# Side-chain replacements in a minibinder for a nuclear transport factor 2 family protein

The target was a nuclear transport factor 2 family protein from Actinomycetes.

Target sequence: MRSEHESLVRNLLDAIARDVPAEEVAAYWHPEAEQIEYPSVMRPRGHTRGLAEMLDGYQAGSGLLRQQRYDVRNVVDDGAQVAVQLTWTATTALDAGPLPAGSELVAHVAIFYEFRDGRILRQSSYDCYEPVPALA

Starting binder sequence: MGKKEKKLIKKMIKFLEEIVFSDKVFSKKFLDKTIKDGTKLLKKYLKYFTPEQEKRISLLLIFHFVKER

Predicted complex (target, then binder):
């Protein structure tokens, strides 16, 4: 049996994978929400964004990647927070240096979610990208 | 003899670094153009890149795909 918080997170990931309009994505988030990404090879300094910047990024990223998928491996729910282990995959839409369009990107991700008023207040992610084959 | 091309390569790599490591959100149109321009420069002037510069520009161009995700 899944909690309401776990269901909210899974539905958000499904919505993003379906490339839904930013307004639909926004409905999952508290207005004061923060999205925290810790440093990774693809974003060496990480970032912290509020809701408006997060939605701008979502819209800007739409069309650079095709067929995003979130394969949830495990969920831990302590009643206050939800933690998810997943594998993210996506297909590139453009040639980029030696990497042709249609190439697959893969990350193994741990994400922690905090909630307020039935919406996501904080997302903290740790992204472990697989090596890109064109760069090997 | 290739001095102009080598300077252009350094400028492009610096430009891409500023975009990738910026906290600023860039439009899809800007990112598309940047990816295309950098890919074109790499292909056109490949012989003027050091191996390190070739790897660096390739990484920076690929990083654009995840910068806004």
């Amino acid at each position: 049996m899944r909690s309401e918080h776990e269901s909210l997170v899974r539905n958000l990931l499904d919505a993003i994978a379906r490339d839904v309009p930013a307004e639909e994505v926004a409905a999952y988030w508290h207005p004061e929400a923060e999205q925290i990404e810790y440093p990774s090879v693809m974003r060496p300094r990480g970032h912290t964004r509020g809701l408006a910047e997060m939605l701008d990024g979502y819209q800007a990223g739409s069309g650079l990647l095709r067929q995003q998928r979130y394969d949830v491996r495990n969920v831990v729910d302590d009643g206050a927070q939800v933690a998810v282990q997943l594998t993210w995959t996506a297909t590139t839409a453009l040639d980029a240096g030696p990497l042709p369009a249609g190439s697959e990107l893969v990350a193994h991700v741990a994400i922690f979610y905090e909630f307020r008023d039935g919406r996501i207040l904080r997302q903290s992610s740790y992204d472990c990208y697989e090596p890109v084959p064109a760069l090997a | 003899m290739g001095k102009k091309e080598k300077k252009l390569i350094k400028k492009m790599i610096k430009f891409l670094e500023e975009i990738v490591f910026s906290d600023k959100v860039f439009s899809k149109k800007f990112l598309d153009k940047t990816i295309k321009d950098g890919t074109k420069l790499l292909k056109k002037y490949l012989k003027y890149f050091t191996p390190e510069q070739e790897k660096r520009i390739s990484l920076l161009l690929i990083f654009h795909f995840v910068k806004e995700r």

All structures and changes in binding described here were predicted by computation, not measured.

## Helices 2 and 3 and the binder's tail

The first variant carried Leu61His, replacing a leucine in binder helix 3 that rested against target Ala96. With this replacement, the predicted affinity fell sharply. No reliable bound arrangement emerged, and the starting design was kept. A polar imidazole ring probably made a poor partner for the alanine methyl group.

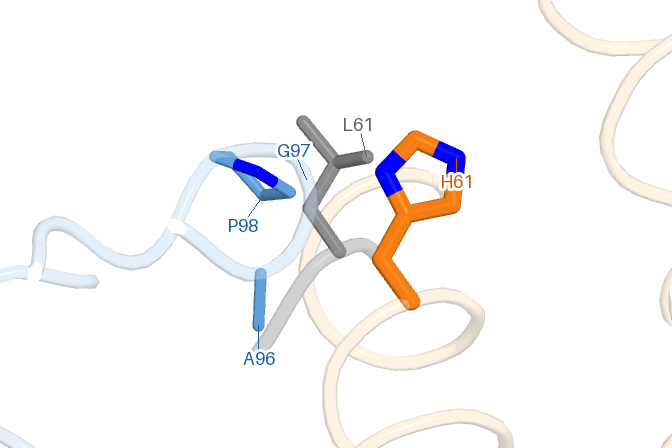
Leu61His beside target Ala96, Gly97 and Pro98, with the old side chain in gray, the new one in orange and target residues in blue. Throughout, dashed lines are the polar contacts of just the one model drawn; the discussion ignores those that don't recur across predictions.

Ile35His + Arg69Tyr changed a helix 2 isoleucine that touched target Leu94 and Ala96, and the terminal arginine, which lay against target Tyr58 and Gln68. This variant was predicted to bind less avidly than the starting design and was set aside. It could not be placed confidently on the target. Either the loss of aliphatic contact or the loss of the arginine may have been responsible.

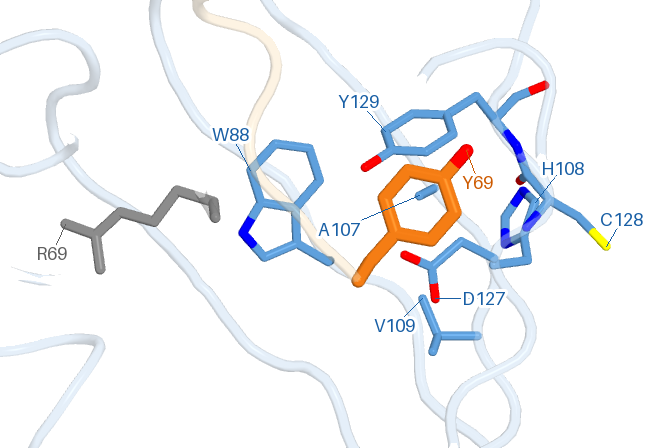
Arg69Tyr, laid onto the earlier design's pose, near target Trp88, Asp127 and Tyr129.

Ile62Leu shifted the branch point of a helix 3 side chain lying among target Met42, Leu99 and Leu135. The complex was expected to remain about as strong, and isoleucine was retained. Leucine kept target Leu99 and Leu135 and exchanged Met42 for Ala96, suggesting that this nonpolar patch could accommodate either shape.

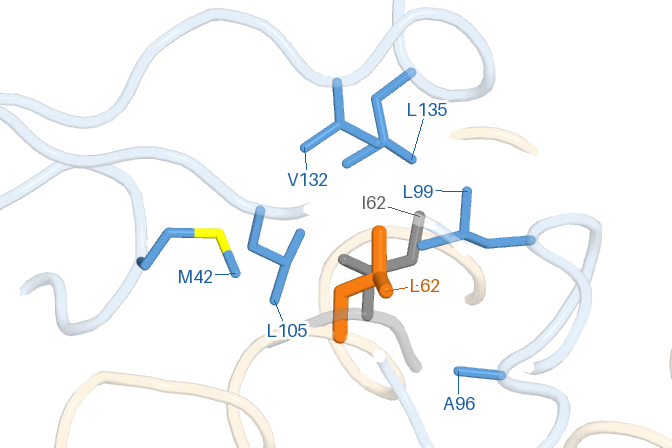
Ile62Leu among target Met42, Ala96, Leu99 and Leu135.

## The loop after helix 1 and the end of helix 3

Asp23Leu replaced a binder loop residue that had no lasting contact with the target. With leucine introduced, the computed affinity fell steeply, so aspartate stayed. The variant had no dependable pose, and contacts did not explain the loss. Aspartate often stabilizes turns and may have helped shape the binder itself.

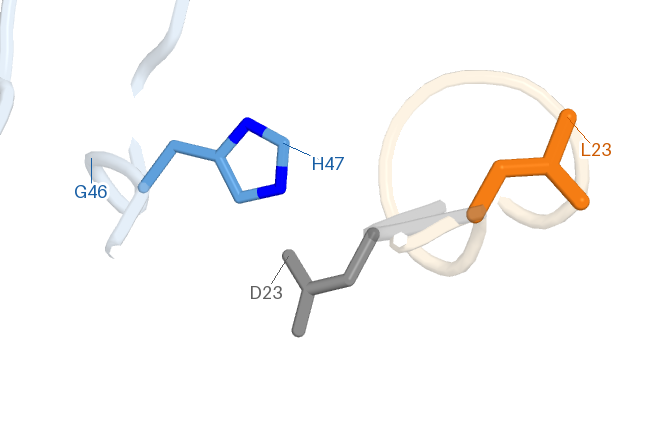
Asp23Leu near target Gly46 and His47.

Val25Asp + Val66Asp changed two binder valines, the first lying against target Asp56 and the second against target Met42, Trp88 and Tyr129. The pair was predicted to be strongly affinity-reducing and was dropped. Its position on the target was uncertain. One carboxylate would have faced a like charge and the other a largely nonpolar surface, so either could have been costly.

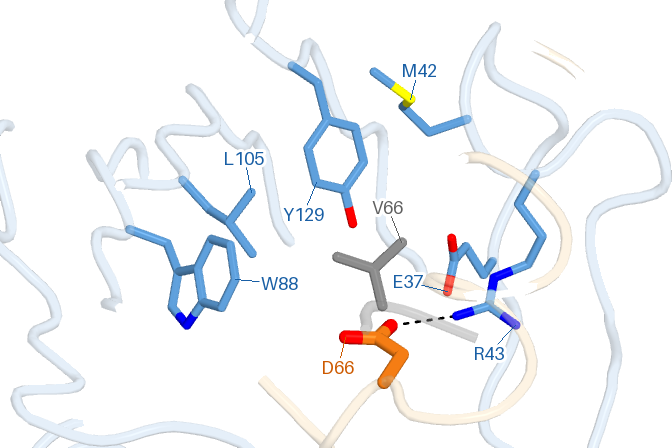
Val66Asp with target Met42, Trp88 and Tyr129.

## Target Leu135 and the loop around Leu94

Leu59Glu put an acidic side chain in binder helix 3, where leucine had touched target Leu135. With this replacement, the predicted affinity rose greatly, and the variant became the best design so far. Glutamate still lay against Leu135 and found no new partner, leaving the gain unexplained by contacts. Its methylene groups may have preserved the packing while the charge remained in water.

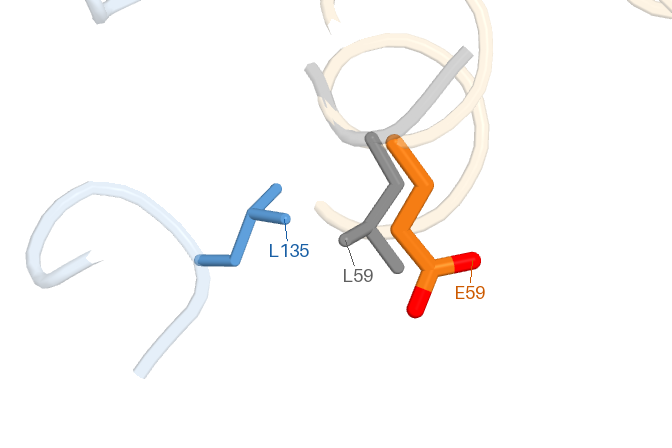
Leu59Glu beside target Leu135.

Asp32Val + Glu59Leu replaced a helix 2 aspartate next to target Leu94 and restored the leucine facing target Leu135. The variant was predicted to bind more avidly than the best design so far, and took its place. Binder Leu59 met Leu135 as before, while Val32 only grazed target Leu64 and Leu94. Because Asp32Val was now the sole difference from the starting design, it accounted for the large advantage over that sequence. The benefit probably came from removing a charge beside two leucines.

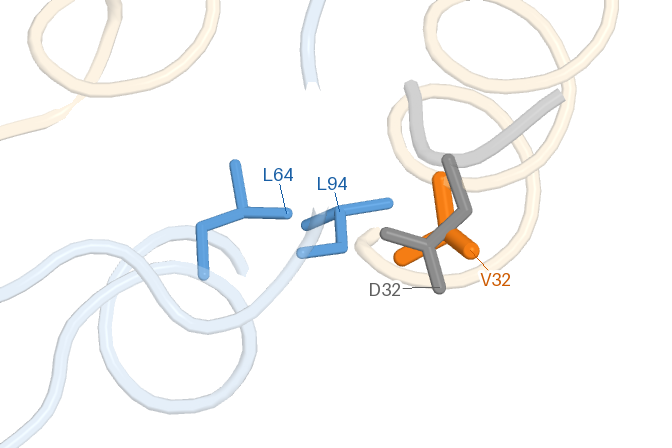
Asp32Val near target Leu64 and Leu94.

Thr39Gln + Lys43Arg altered helix 2, where threonine hydrogen-bonded to the backbone of target Gly97 and lysine scarcely reached target Asp95. The pair was expected to leave the strength of the complex about unchanged and was not adopted. Gln39 kept the hydrogen bond and touched target Asp95 and Ala96, while Arg43 formed a salt bridge with Asp95. Binder Ile35, Leu42 and Ser58 lost contacts along the same loop, perhaps cancelling these gains.

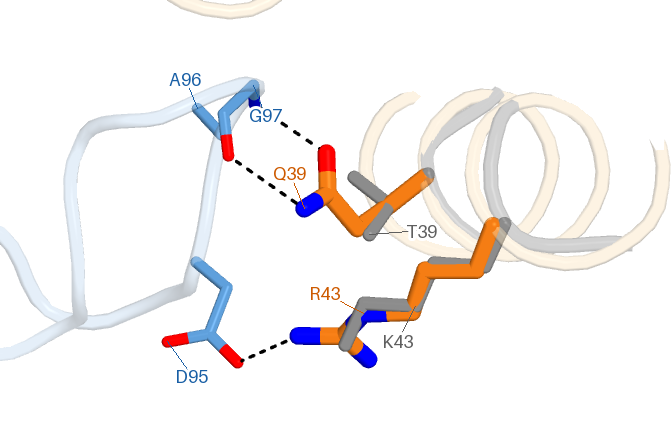
Thr39Gln + Lys43Arg along target Asp95, Ala96 and Gly97.

## The target-facing sides of helices 1 and 3

Phe63Gln replaced a helix 3 ring that lay over target Val41, Met42 and Pro44. With glutamine introduced, the modelled affinity held roughly steady, and the best design so far stood. Glutamine kept the Met42 contact and hydrogen-bonded to the backbone of Val41, while binder Val20 reached Pro44. These interactions apparently made up for the ring.

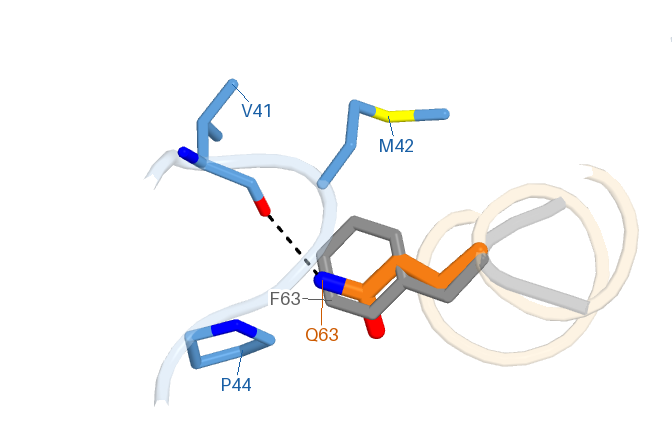
Phe63Gln beside target Val41, Met42 and Pro44.

Ser58Asn + Phe65Leu changed a binder serine touching target Pro98 and a phenylalanine seated among target Leu64, Leu65, Thr92, Leu94, Ala96 and Leu105. The combination was computed to be affinity-reducing and was discarded. Asn58 still met Pro98, but the new leucine retained only Thr92 and Ala96, and binder Val66 lost target Tyr129. Although the pocket looked less well filled, the loss could not be assigned to either replacement alone.

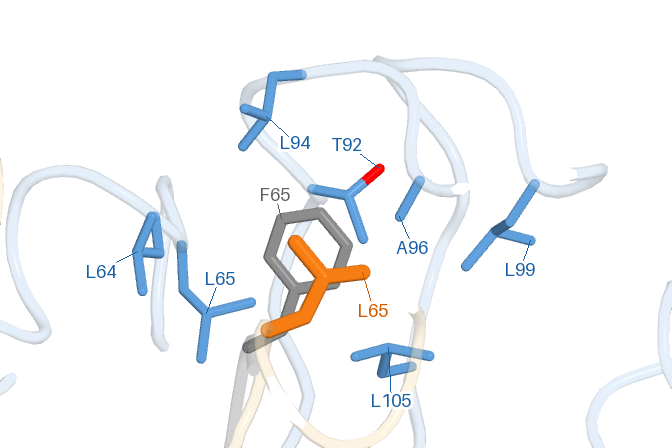
Phe65Leu among target Leu64, Leu65, Thr92, Leu94, Ala96 and Leu105.

Phe21Gly + Ile62Leu changed a helix 1 ring resting on target Pro44 and Arg45, and the isoleucine then touching target Leu99, Val132 and Leu135. With both replacements, the predicted affinity fell, and neither was kept. The Gly21 backbone hydrogen-bonded to Arg45, and Leu62 met target Ala96, Leu99, Leu105 and Val132. Since Ile62Leu had been neutral in the starting design, the cost may have come from glycine in this setting or from the combination.

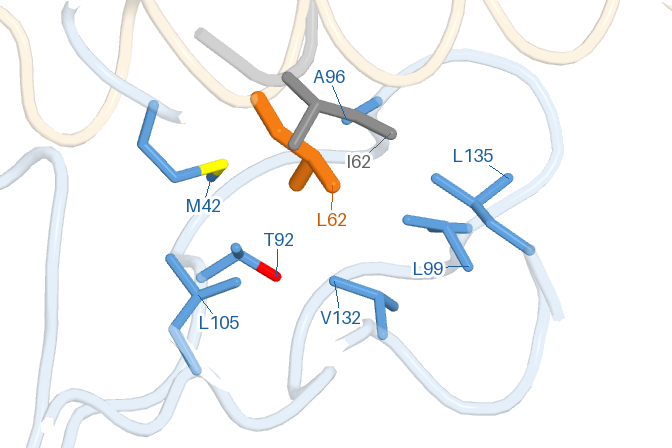
Ile62Leu with target Ala96, Leu99, Leu105, Val132 and Leu135.

Lys55Arg lengthened a helix 3 side chain that only brushed target Leu135. The variant was predicted to bind about as avidly as the best design so far and was not carried forward. Arginine hydrogen-bonded to the Leu135 backbone, but near the end of the target chain such a bond probably offered little advantage over bonding to water.

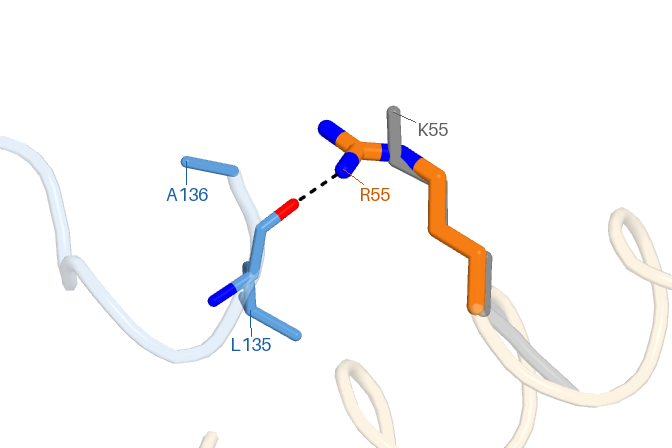
Lys55Arg near target Leu135 and Ala136.

Phe63Gln + Phe65Leu replaced both helix 3 phenylalanines, one lying over target Val41, Met42 and Pro44, the other in the pocket around target Leu64, Thr92 and Leu94. The pair was expected to strengthen the complex, and the variant became the best design so far. Gln63 again bonded to the Val41 backbone and touched Met42, while binder Leu65 met target Thr92, Leu94 and Ala96. Binder Val20 reached Pro44, and binder Lys43 formed a salt bridge with target Asp95.

Phe63Gln alone had been neutral, and Phe65Leu had fared worse when paired with Ser58Asn. Leucine may therefore have needed Gln63, or Asn58 may have caused the earlier loss. Binder Val66 parted from target Tyr129 in both pairings, so that contact did not explain the difference.

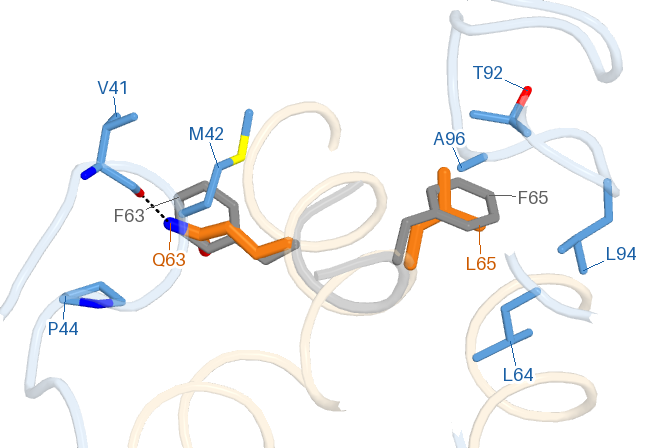
Phe63Gln + Phe65Leu with target Val41, Met42, Thr92, Leu94 and Ala96.

## The target helix around Asp56 and Ala60

Val25Met lengthened a binder loop residue that touched target Arg49, Glu53 and Asp56. With methionine introduced, the predicted affinity held about steady, and valine was kept. Methionine met the same partners, suggesting that this charged surface had little more to offer a longer nonpolar chain.

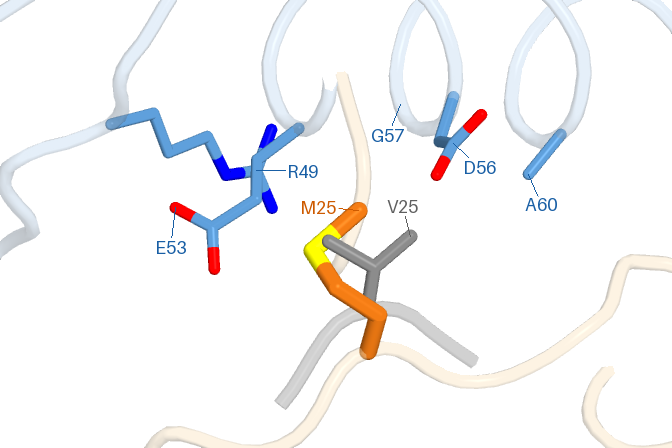
Val25Met beside target Arg49, Glu53 and Asp56.

Val25Ile + Leu61Ile changed the same valine together with the leucine against target Ala96 and Gly97. The pair was modelled as essentially affinity-neutral and was not retained. Ile25 added target Gly57, and Ile61 kept both of leucine's partners. Binder Asp23 gained a salt bridge with target Arg45, while binder Leu65 lost target Leu94. Set beside the histidine variant, this suggested that aliphatic character mattered more than branching at position 61.

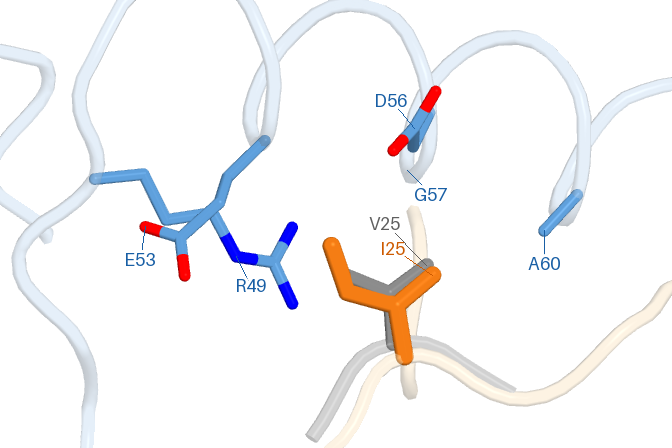
Val25Ile with target Arg49, Glu53, Asp56 and Gly57.

Phe26Tyr + Glu68Tyr altered a loop ring in marginal contact with target Ala60, and a tail glutamate that formed a salt bridge with target Arg49 and touched Gly57 and Ala60. With the two tyrosines, the predicted affinity stayed about where it was, and neither was adopted. Tyr26 remained marginal, and Tyr68 kept the packing without the salt bridge. A new hydrogen bond from binder Asp23 to target His47 may have compensated, or the bridge may have contributed little.

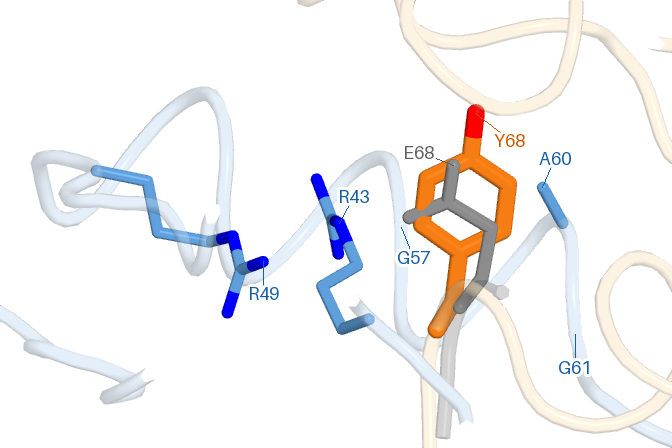
Glu68Tyr near target Arg49, Gly57 and Ala60.

Lys28Ile replaced a helix 2 lysine that lay on target Ala60 and hydrogen-bonded to the backbone of target Ser62. The variant was expected to bind much as the best design so far did, and lysine remained. Isoleucine touched target Ala60 and Gly63, apparently trading the hydrogen bond for nonpolar contact of similar value.

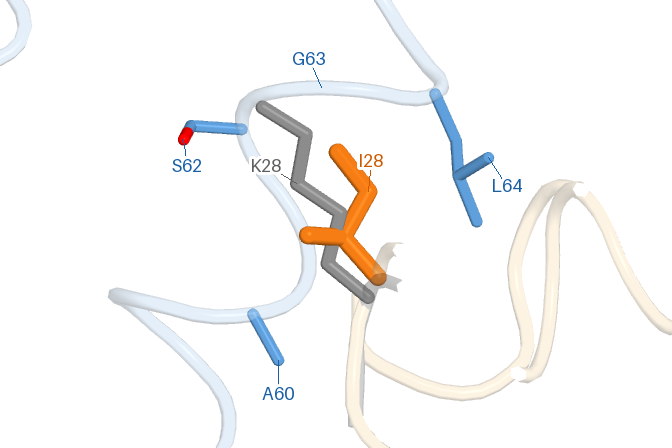
Lys28Ile beside target Ala60, Ser62 and Gly63.

## Target Pro44 and Pro98

Phe21Gly, this time alone, removed the binder ring from target Pro44 and Arg45. The strength of the complex was expected to be about unchanged, and phenylalanine was kept. Glycine hardly reached Arg45, and the bridge from binder Lys43 to target Asp95 was lost. Binder Gln63 now touched Pro44, perhaps standing in for the ring. The earlier loss with Phe21Gly + Ile62Leu thus seemed to depend on the pairing or the surrounding sequence.

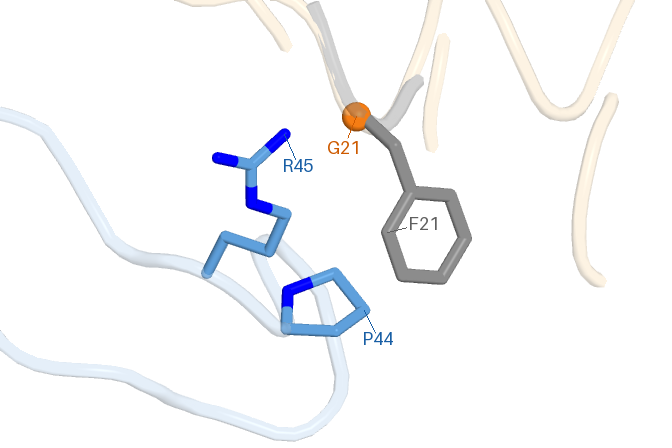
Phe21Gly beside target Pro44 and Arg45.

Ser58Ala removed the hydroxyl from the helix 3 residue facing target Pro98. With alanine introduced, the computed affinity held roughly steady, and serine stayed. Alanine preserved the proline contact, implying that a small side chain sufficed there, with or without a polar group.

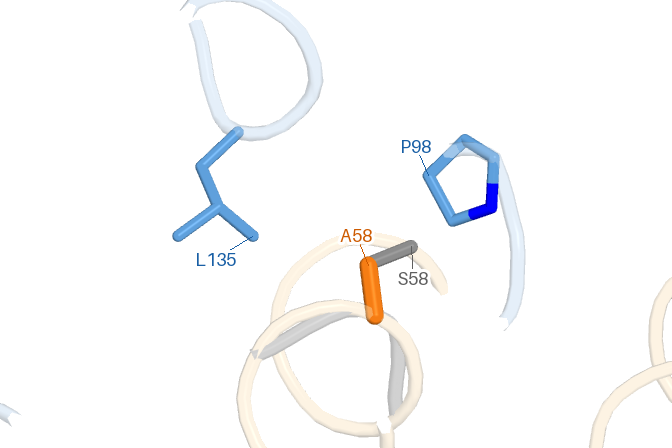
Ser58Ala near target Pro98 and Leu135.

## The interface as a whole

The best design overall carried Asp32Val + Phe63Gln + Phe65Leu. It was predicted to bind far better than the starting design, and its interface was modelled with confidence.

Final binder sequence: MGKKEKKLIKKMIKFLEEIVFSDKVFSKKFLVKTIKDGTKLLKKYLKYFTPEQEKRISLLLIQHLVKER

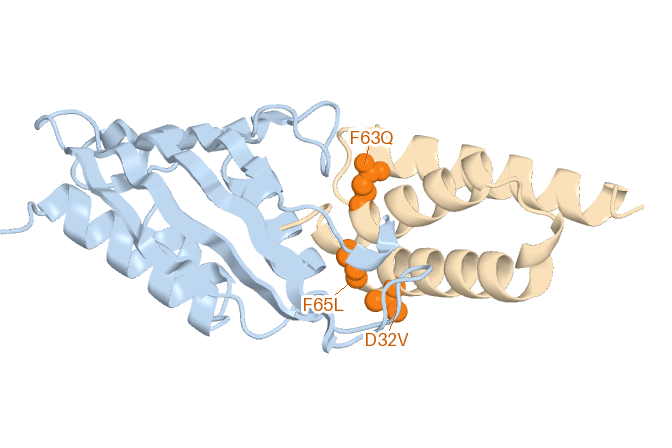
The whole final complex, with the target in pale blue, the binder in pale orange and the side chains that differ from the start as orange spheres.

The predictions favored a largely aliphatic binder face against the target loop from Leu94 to Leu99 and the nearby Met42. Binder Ile35, Leu61, Ile62, Leu65 and Val66 formed its center, with leucine or isoleucine tolerated at 61 and 62. Valine was preferred to aspartate at binder position 32, and Gln63 with Leu65 to two phenylalanines. Binder Thr39 and Gln63 supplied hydrogen bonds to the target backbone, and serine or alanine suited position 58. Glutamate at binder position 59 was strongly favored in the starting design but was never tried alongside Val32.

At the rim, the predictions accepted valine, methionine or isoleucine at binder position 25, and variants with new arginine contacts brought no clear gain. They disfavored histidine at 61 and leucine in place of Asp23, even though that aspartate had no steady target partner at the start. They also disfavored Val25Asp + Val66Asp, Ile35His + Arg69Tyr, Ser58Asn + Phe65Leu and Phe21Gly + Ile62Leu, each judged as a pair. Overall, they favored keeping charge away from the nonpolar center of the interface and choosing neighboring side chains together.